Engineer: The site on our target, a muconolactone isomerase domain-containing protein from Chloroflexota, mixes helix leucines with asparagines, exposed backbone and charges of both signs. How does an antibody Fv cover the greasy parts while satisfying the polar ones?

The target sequence is: MLFYIKGELREQESLPVEKWLGMVASTWQLIKQLENNGKVLAGGAMIGQRAGCVIVDVDSNEELSDLLTRLPVAGYMNWEVVPLIPADTALESAKWALQQLSLAGTR

The starting Fv is: VH: QVQLVQSGAEVKKPGASVKVSCKASGYTFTDYLIHWVRQAPGQGLEWMGNIDAGPGFTNYAEKFKNRVTMTRDTSISTAYMELSRLRSDDTAVYYCARQDGDTGLDYWGQGTLVTVSS VL: DIVMTQSPLSLPVTPGEPASISCRSSQNLLRSRRRNILEWYLQKPGQSPQLLIYKISNRASGVPDRFSGSGSGTDFTLKISRVEAEDVGVYYCFQSLGRLRTFGQGTKVEIK

A model of the two together, with the target as the first chain:
Amino acid sequence: MLFYIKGELREQESLPVEKWLGMVASTWQLIKQLENNGKVLAGGAMIGQRAGCVIVDVDSNEELSDLLTRLPVAGYMNWEVVPLIPADTALESAKWALQQLSLAGTR
Amino acid sequence: QVQLVQSGAEVKKPGASVKVSCKASGYTFTDYLIHWVRQAPGQGLEWMGNIDAGPGFTNYAEKFKNRVTMTRDTSISTAYMELSRLRSDDTAVYYCARQDGDTGLDYWGQGTLVTVSS
Amino acid sequence: DIVMTQSPLSLPVTPGEPASISCRSSQNLLRSRRRNILEWYLQKPGQSPQLLIYKISNRASGVPDRFSGSGSGTDFTLKISRVEAEDVGVYYCFQSLGRLRTFGQGTKVEIK
Repeated sequence: MLFYIKGELREQESLPVEKWLGMVASTWQLIKQLENNGKVLAGGAMIGQRAGCVIVDVDSNEELSDLLTRLPVAGYMNWEVVPLIPADTALESAKWALQQLSLAGTR
Repeated sequence: QVQLVQSGAEVKKPGASVKVSCKASGYTFTDYLIHWVRQAPGQGLEWMGNIDAGPGFTNYAEKFKNRVTMTRDTSISTAYMELSRLRSDDTAVYYCARQDGDTGLDYWGQGTLVTVSS
Repeated sequence: DIVMTQSPLSLPVTPGEPASISCRSSQNLLRSRRRNILEWYLQKPGQSPQLLIYKISNRASGVPDRFSGSGSGTDFTLKISRVEAEDVGVYYCFQSLGRLRTFGQGTKVEIK
């Protein structure tokens, strides 16, 4: 199951810079491990923001929830979670829809 | 000197479970993945799954995901693979192997023979 | 699951001559351009497997330069420029594109 995940530090959060940087470093270390295990396909820190985003591949919503909860920064972030379909699936859906319109137009 | 040392050979009856251990030394255990790979007599290598030794996240091959459990104990730098509801075709040598970042399975255990017979 | 198909399955060789092993994937592996997606392993008689090649063409530490890997997409090749007696064993390709991994069937290399 594919998801786009964005985490952004909440605007009202006031954290000592040392604590924040420690949590950020630990979070990116875990994300690198998840990349090596194929659970994170791509991602990075968002330039100029206290935010990051990743594309993840997980087995279930429960696994996704566990993954997000284990991130050191989790309790301080606003999360955007967007389910995705693979490009091949999106292509096949578009081809099928075009065929249905063509068939409807000939009738 | 990275080393992976596995538990000894086991003989099991059909329907039983087996738990193989893989003790790591010479590196920071929680920074690496541990993979489990088996090889039936005279057959090729078969990937079973892996575990991230730090957070404990797993991936299981579809063939095994309903029968296999991979765990670790970070206090003793040891990974475990448990296979339940054993059948005679589960007779194999079971290997653990370390993944070094994005480079591959660079160190392997010596293998553990599991024999399933009635 | 991504199926990895090796050919040949048995490869008798004469020492000093080249050898080549083919591996094909059931789907394109290039989607993980920045990651280790294809590896080669050798299992010598009576030993655990050992890493030869990672990321298609990178030799692992201590692997002689007579071993080379190449390929892209669905087709990958391991070459041995001059086979030596110590190169006998079973060679496996291994895909690591995503979460799930798969080995090829293996190619047994033997001296004629």

Analyst: Nothing here is measured in a lab; structures and outcomes alike are computed predictions. Numbering is sequential along each chain. Antibody residues carry VH or VL, and all others are the target's.

Engineer: With the starting Fv as the baseline, what does VH N50Q+F57Q do?

Analyst: It is strongly disfavored by the calculation, which finds no reliable binding arrangement. In CDR-H2, VH N50 hydrogen-bonds to N37, while VH F57 lies against L34, K39, L67 and R70. A longer amide may misplace that bond, and glutamine probably covers leucines poorly, but the two effects can't be separated.

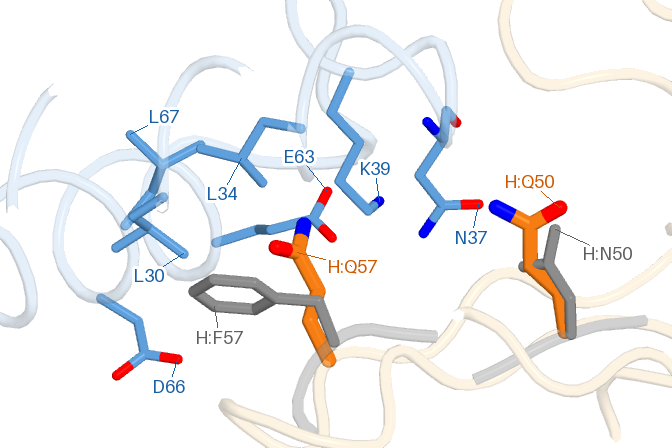
VH N50Q+F57Q is laid onto the earlier pose near L34, N37 and L67, with old side chains gray, new ones orange and target residues blue. Only one of the repeated predictions is pictured each time, with dashes for its possible hydrogen bonds; the description keeps to bonds found in a majority of the models.

Engineer: What about VH L33I + VL R35S?

Analyst: This mutant is predicted to bind more tightly and becomes the baseline. VH I33, in CDR-H1, rests against N36 and N37 as leucine did. VL S35 gives up arginine's contact and backbone hydrogen bond with L41, while neighboring VL R34 gains a bond to the N36 backbone. The L41 contact seems dispensable, though either substitution could supply the gain.

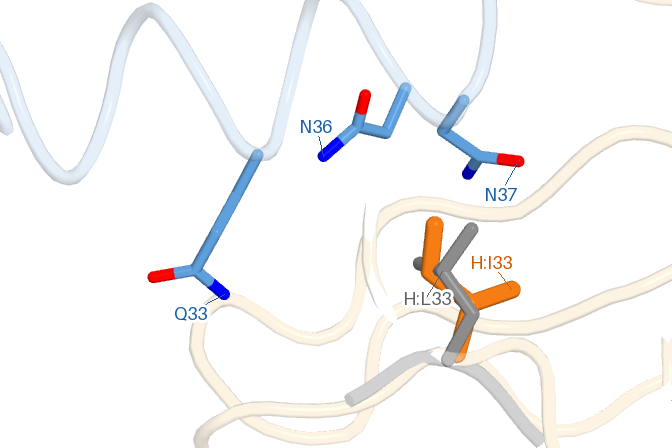
VH L33I is shown with Q33, N36 and N37.

Engineer: And VH P55M + VL S32F?

Analyst: The pair is predicted to be beneficial, so both carry forward. VH M55 keeps proline's L30 contact and backbone bond to R70, and also reaches Q33 and L34. A flexible hydrophobic chain plausibly covers this helix better. VL position 32 has no stable contact either way, and the VL R34 bond disappears.

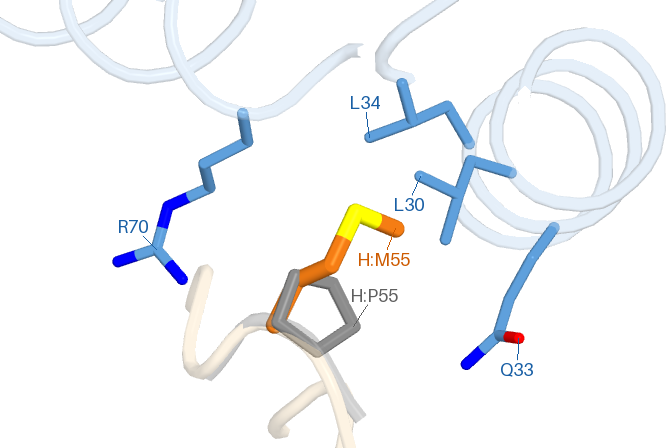
VH P55M is shown with L30, Q33, L34 and R70.

Engineer: Does VH D100L+T103I change anything?

Analyst: It is predicted to be neutral, and the baseline stands. Neither CDR-H3 position engages the target before or after, so the added hydrophobic surface has no evident partner.

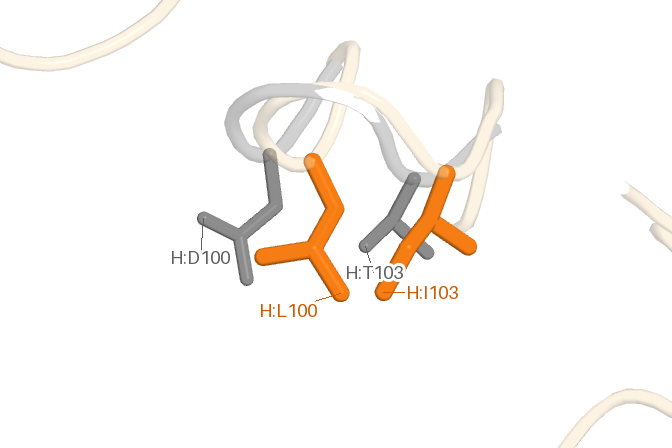
VH D100L+T103I is shown with no target residue close enough to draw.

Engineer: How about VH D102E+T103I + VL R34G?

Analyst: Predicted binding is about the same, so none is kept. Either acid at VH 102 only grazes N36, and the other two positions stay out of steady contact.

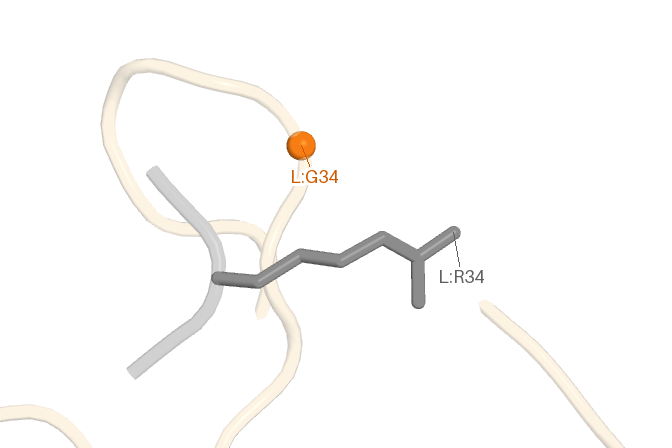
VL R34G is shown with the old binder laid onto the new pose and no target residue in range.

Engineer: What happens with VH N50Q+G54S+F57M + VL R99H?

Analyst: This mutant is far less likely to bind, by the model, and has no dependable placement. It alters the N37 bond partner, a glycine beside Q33 and the ring against L34 and L67. It also removes VL R99, which reaches from CDR-L3 to form salt bridges with D57 and D59. Histidine is shorter and mostly uncharged, but any of these changes could contribute.

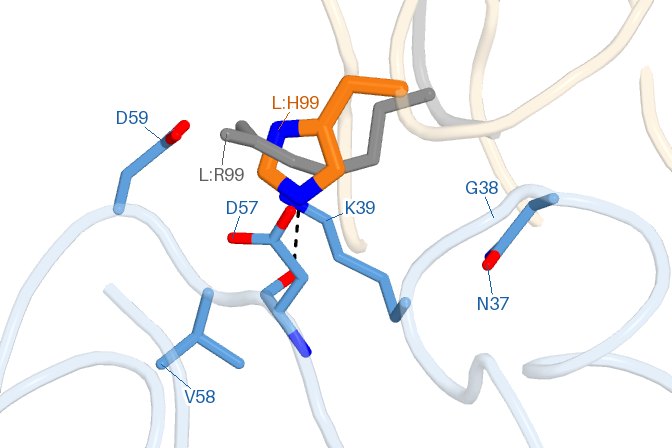
VL R99H is shown with G38, K39, D57 and D59.

Engineer: And VH D31I+G101Y + VL G98S?

Analyst: It is predicted to bind worse. VH 31 and VH 101 still only skim Q33 and N36, so the larger side chains gain nothing. VL 98 loses its slight touch on N37 and G38, and VL R99 no longer leans on K39. Replacing two glycines may strain the loops.

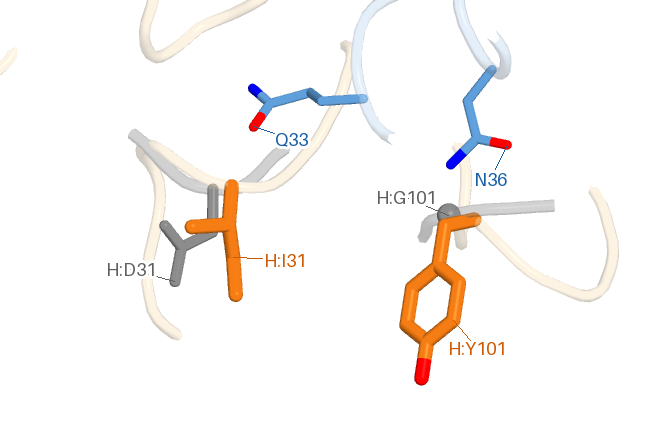
VH D31I+G101Y is shown with Q33 and N36.

Engineer: What of VH I33L+M55P + VL I37P?

Analyst: The calculation disfavors it. Back to leucine, VH 33 keeps N37 but loses N36. Back to proline, VH 55 touches only R70, giving up L30, Q33, L34 and the backbone bond. That supports isoleucine and methionine here, although the new CDR-L1 proline, itself out of contact, could also distort its loop.

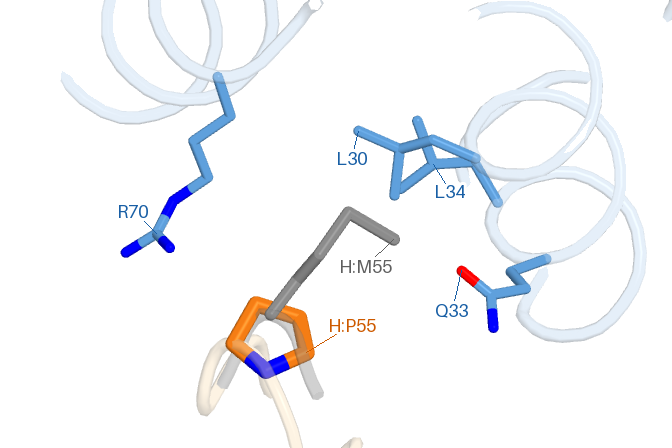
VH M55P is shown with L30, Q33, L34 and R70.

Engineer: How does VH T30G + VL R31F+G98R+R101H fare?

Analyst: Weaker binding is predicted. VH G30 gains a backbone bond to Q33, but VL H101 loses arginine's bond to the N36 backbone, perhaps for lack of reach. VL 98 again loses its light contact with N37 and G38, and VL 31 has no steady partner either way.

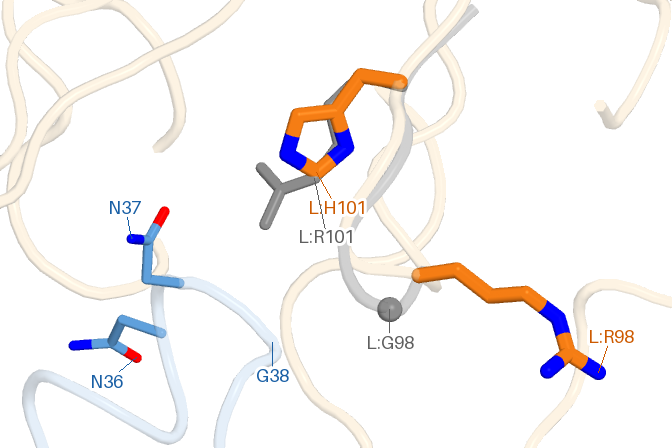
VL G98R+R101H is shown with N36, N37 and G38.

Engineer: And VH D102E + VL I56A?

Analyst: The effect is predicted to be neutral, leaving the baseline unchanged. VH 102 remains marginal at N36, and VL 56, in CDR-L2, stays off the target. A salt bridge appears between VL R34 and E35 without a net benefit.

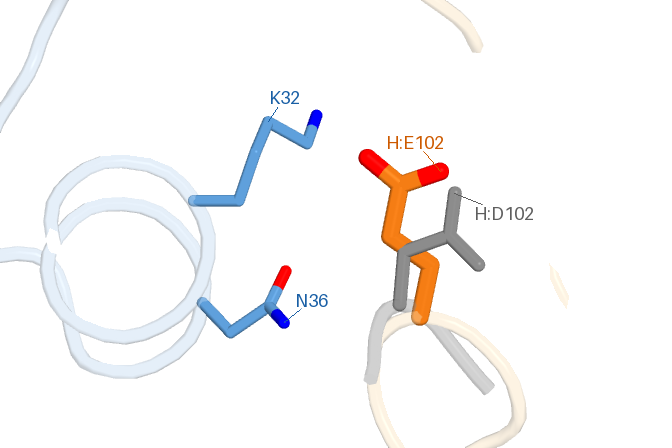
VH D102E is shown with K32 and N36.

Engineer: What does VH D31A + VL R99Y give?

Analyst: It is predicted to bind much more weakly. VH 31 brushes Q33 as before. VL Y99 still lies against G38 and D57, but both salt bridges are gone. Losing the positive charge is the likelier cause, even though it sits close to the like-charged K39.

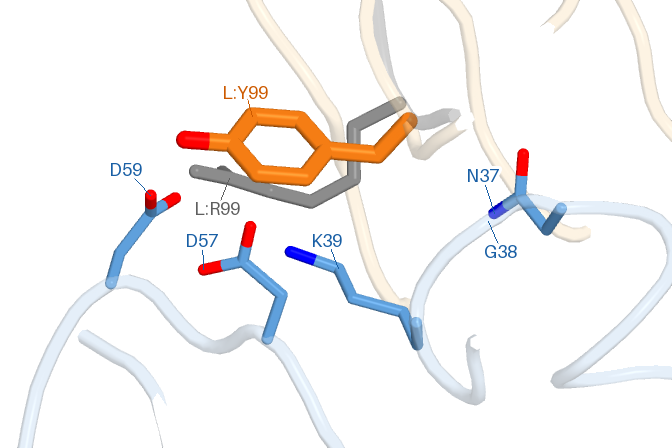
VL R99Y is shown with G38, K39, D57 and D59.

Engineer: How about VH G101A + VL R33I?

Analyst: That is predicted to be strongly deleterious, and the contacts don't explain why. VH 101 still just grazes N36, and VL 33 has no steady contact. VH M55 loses Q33, while VH T30 and VH Q99 add contacts with Q33 and N36. Loop shape or overall charge might matter.

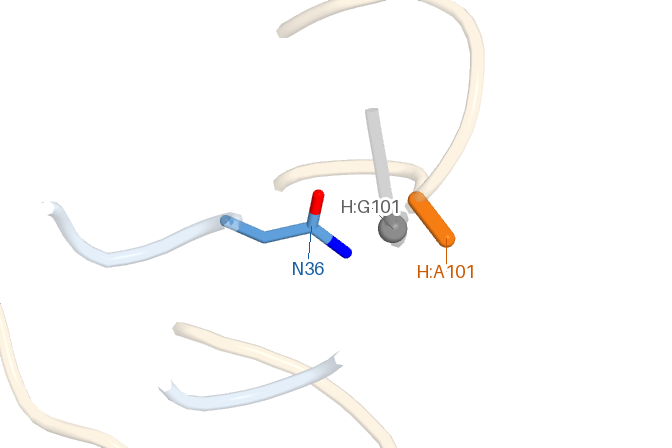
VH G101A is shown with N36.

Engineer: And VH F57Y + VL R99E?

Analyst: The model rates it far less likely to bind and cannot place it reliably. Glutamate would put a negative charge where arginine pairs with D57 and D59, suggesting repulsion. Tyrosine keeps the ring that meets L34 and L67, and its own effect can't be read from this pair.

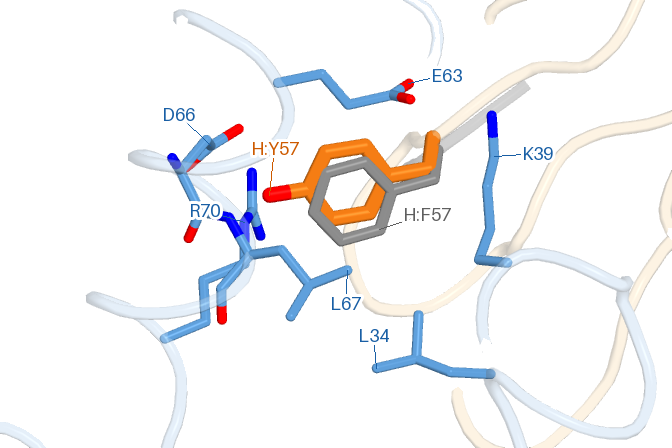
VH F57Y is laid onto the earlier pose near L34, D66, L67 and R70.

Engineer: What about VH D52S+M55W + VL R99N?

Analyst: Much worse binding is predicted. VL N99 hydrogen-bonds to D57 but forms neither salt bridge. VH S52 keeps its bond to Q33, VH W55 loses contact with that residue, and VH N50 and VH N59 lose side-chain bonds to N37. New backbone bonds to Q33 and a bridge from VH K65 to D59 apparently don't compensate.

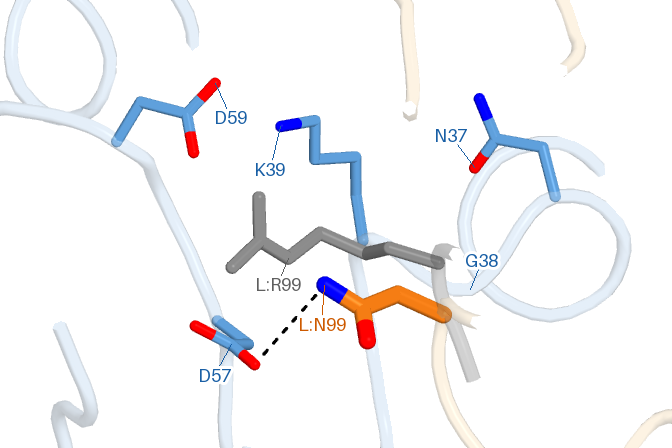
VL R99N is shown with G38, K39, D57 and D59.

Engineer: And VH D31E+I33A+G54I + VL R99M?

Analyst: It is heavily disfavored by the calculation, with no trustworthy complex. Methionine offers length without charge, alanine would cover less of N36 and N37, and the changes at VH 31 and 54 could crowd Q33. All five VL R99 replacements fare badly, though none comes alone.

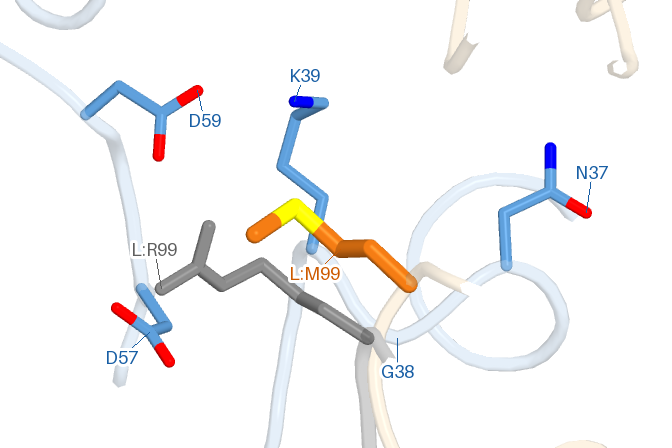
VL R99M is shown with G38, K39, D57 and D59.

Engineer: What does VH D100L + VL R34G+I37A+L100F do?

Analyst: This mutant is predicted to bind better and becomes the baseline. None of the four positions holds a steady target contact before or after, so contacts offer no explanation. The first two substitutions appear in earlier neutral mutants, hinting at the other two or the combination, perhaps through loop shape.

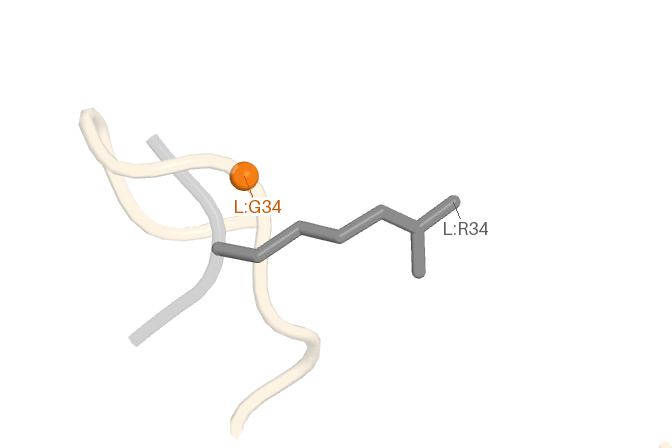
VL R34G is shown with no target residue nearby.

Engineer: And VH F57Y+T103I + VL N36T?

Analyst: Tighter binding is predicted, and all three are kept. VH Y57 retains the ring's contacts with L34, E63, L67 and R70, adding hydrogen bonds to D66, R70 and the L67 backbone. A hydroxyl suits this polar rim around the leucines. It is the likeliest contributor, since the other two positions remain out of contact, but it isn't isolated. Its earlier poor showing therefore probably reflects VL R99E.

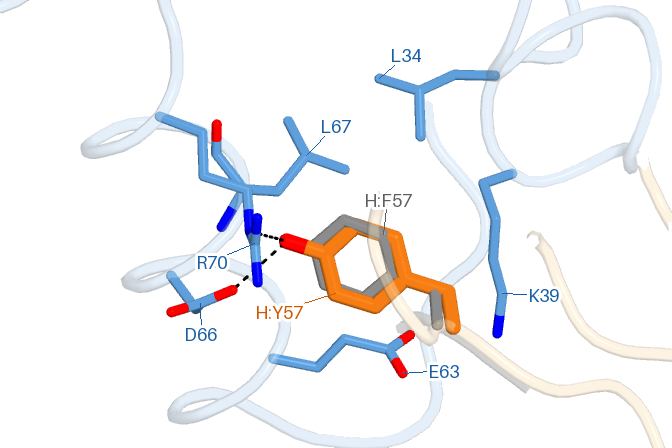
VH F57Y is shown with L34, D66, L67 and R70.

Engineer: Which design comes out best overall?

Analyst: That last mutant, which is predicted to bind far better than the start, with a confidently modelled interface. It carries VH L33I+P55M+F57Y+D100L+T103I and VL S32F+R34G+R35S+N36T+I37A+L100F.

Its sequence is: VH: QVQLVQSGAEVKKPGASVKVSCKASGYTFTDYIIHWVRQAPGQGLEWMGNIDAGMGYTNYAEKFKNRVTMTRDTSISTAYMELSRLRSDDTAVYYCARQLGDIGLDYWGQGTLVTVSS VL: DIVMTQSPLSLPVTPGEPASISCRSSQNLLRFRGSTALEWYLQKPGQSPQLLIYKISNRASGVPDRFSGSGSGTDFTLKISRVEAEDVGVYYCFQSLGRFRTFGQGTKVEIK

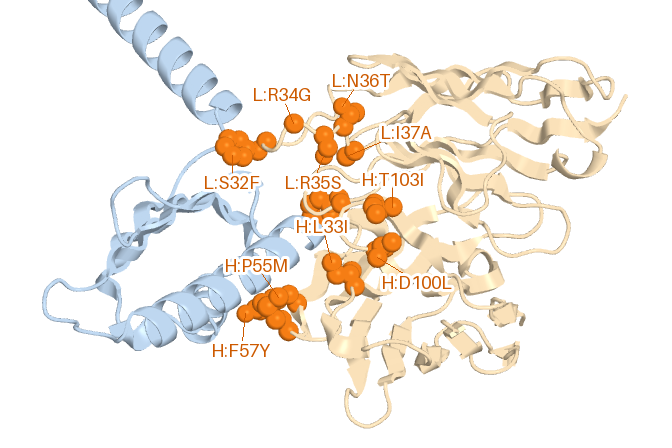
The final complex shows the target in pale blue, the binder in pale orange and side chains changed from the start as orange spheres.

Engineer: So what does this target want from a binder?

Analyst: The predictions favor hydrophobic cover with polar edges on the helices: methionine at VH 55 against Q33 and L34, and tyrosine at VH 57 against L34 and L67, bonding to D66 and R70. Around N36 and N37 they favor isoleucine at VH 33 and hydrogen bonds from VH N50, VH N59, VH Q99 and VL R101. The acidic pair D57 and D59 appears to need the long, positive VL R99. In the final model, VL F32 also meets A42 and VL R33 pairs with E35.

The predictions argue against neutral or acidic residues at VL 99 and, more tentatively, against glutamine at VH 50 or replacing VL R33 or the glycines at VH 54, VH 101 and VL 98. Every mutant combines substitutions, so each preference is an inference.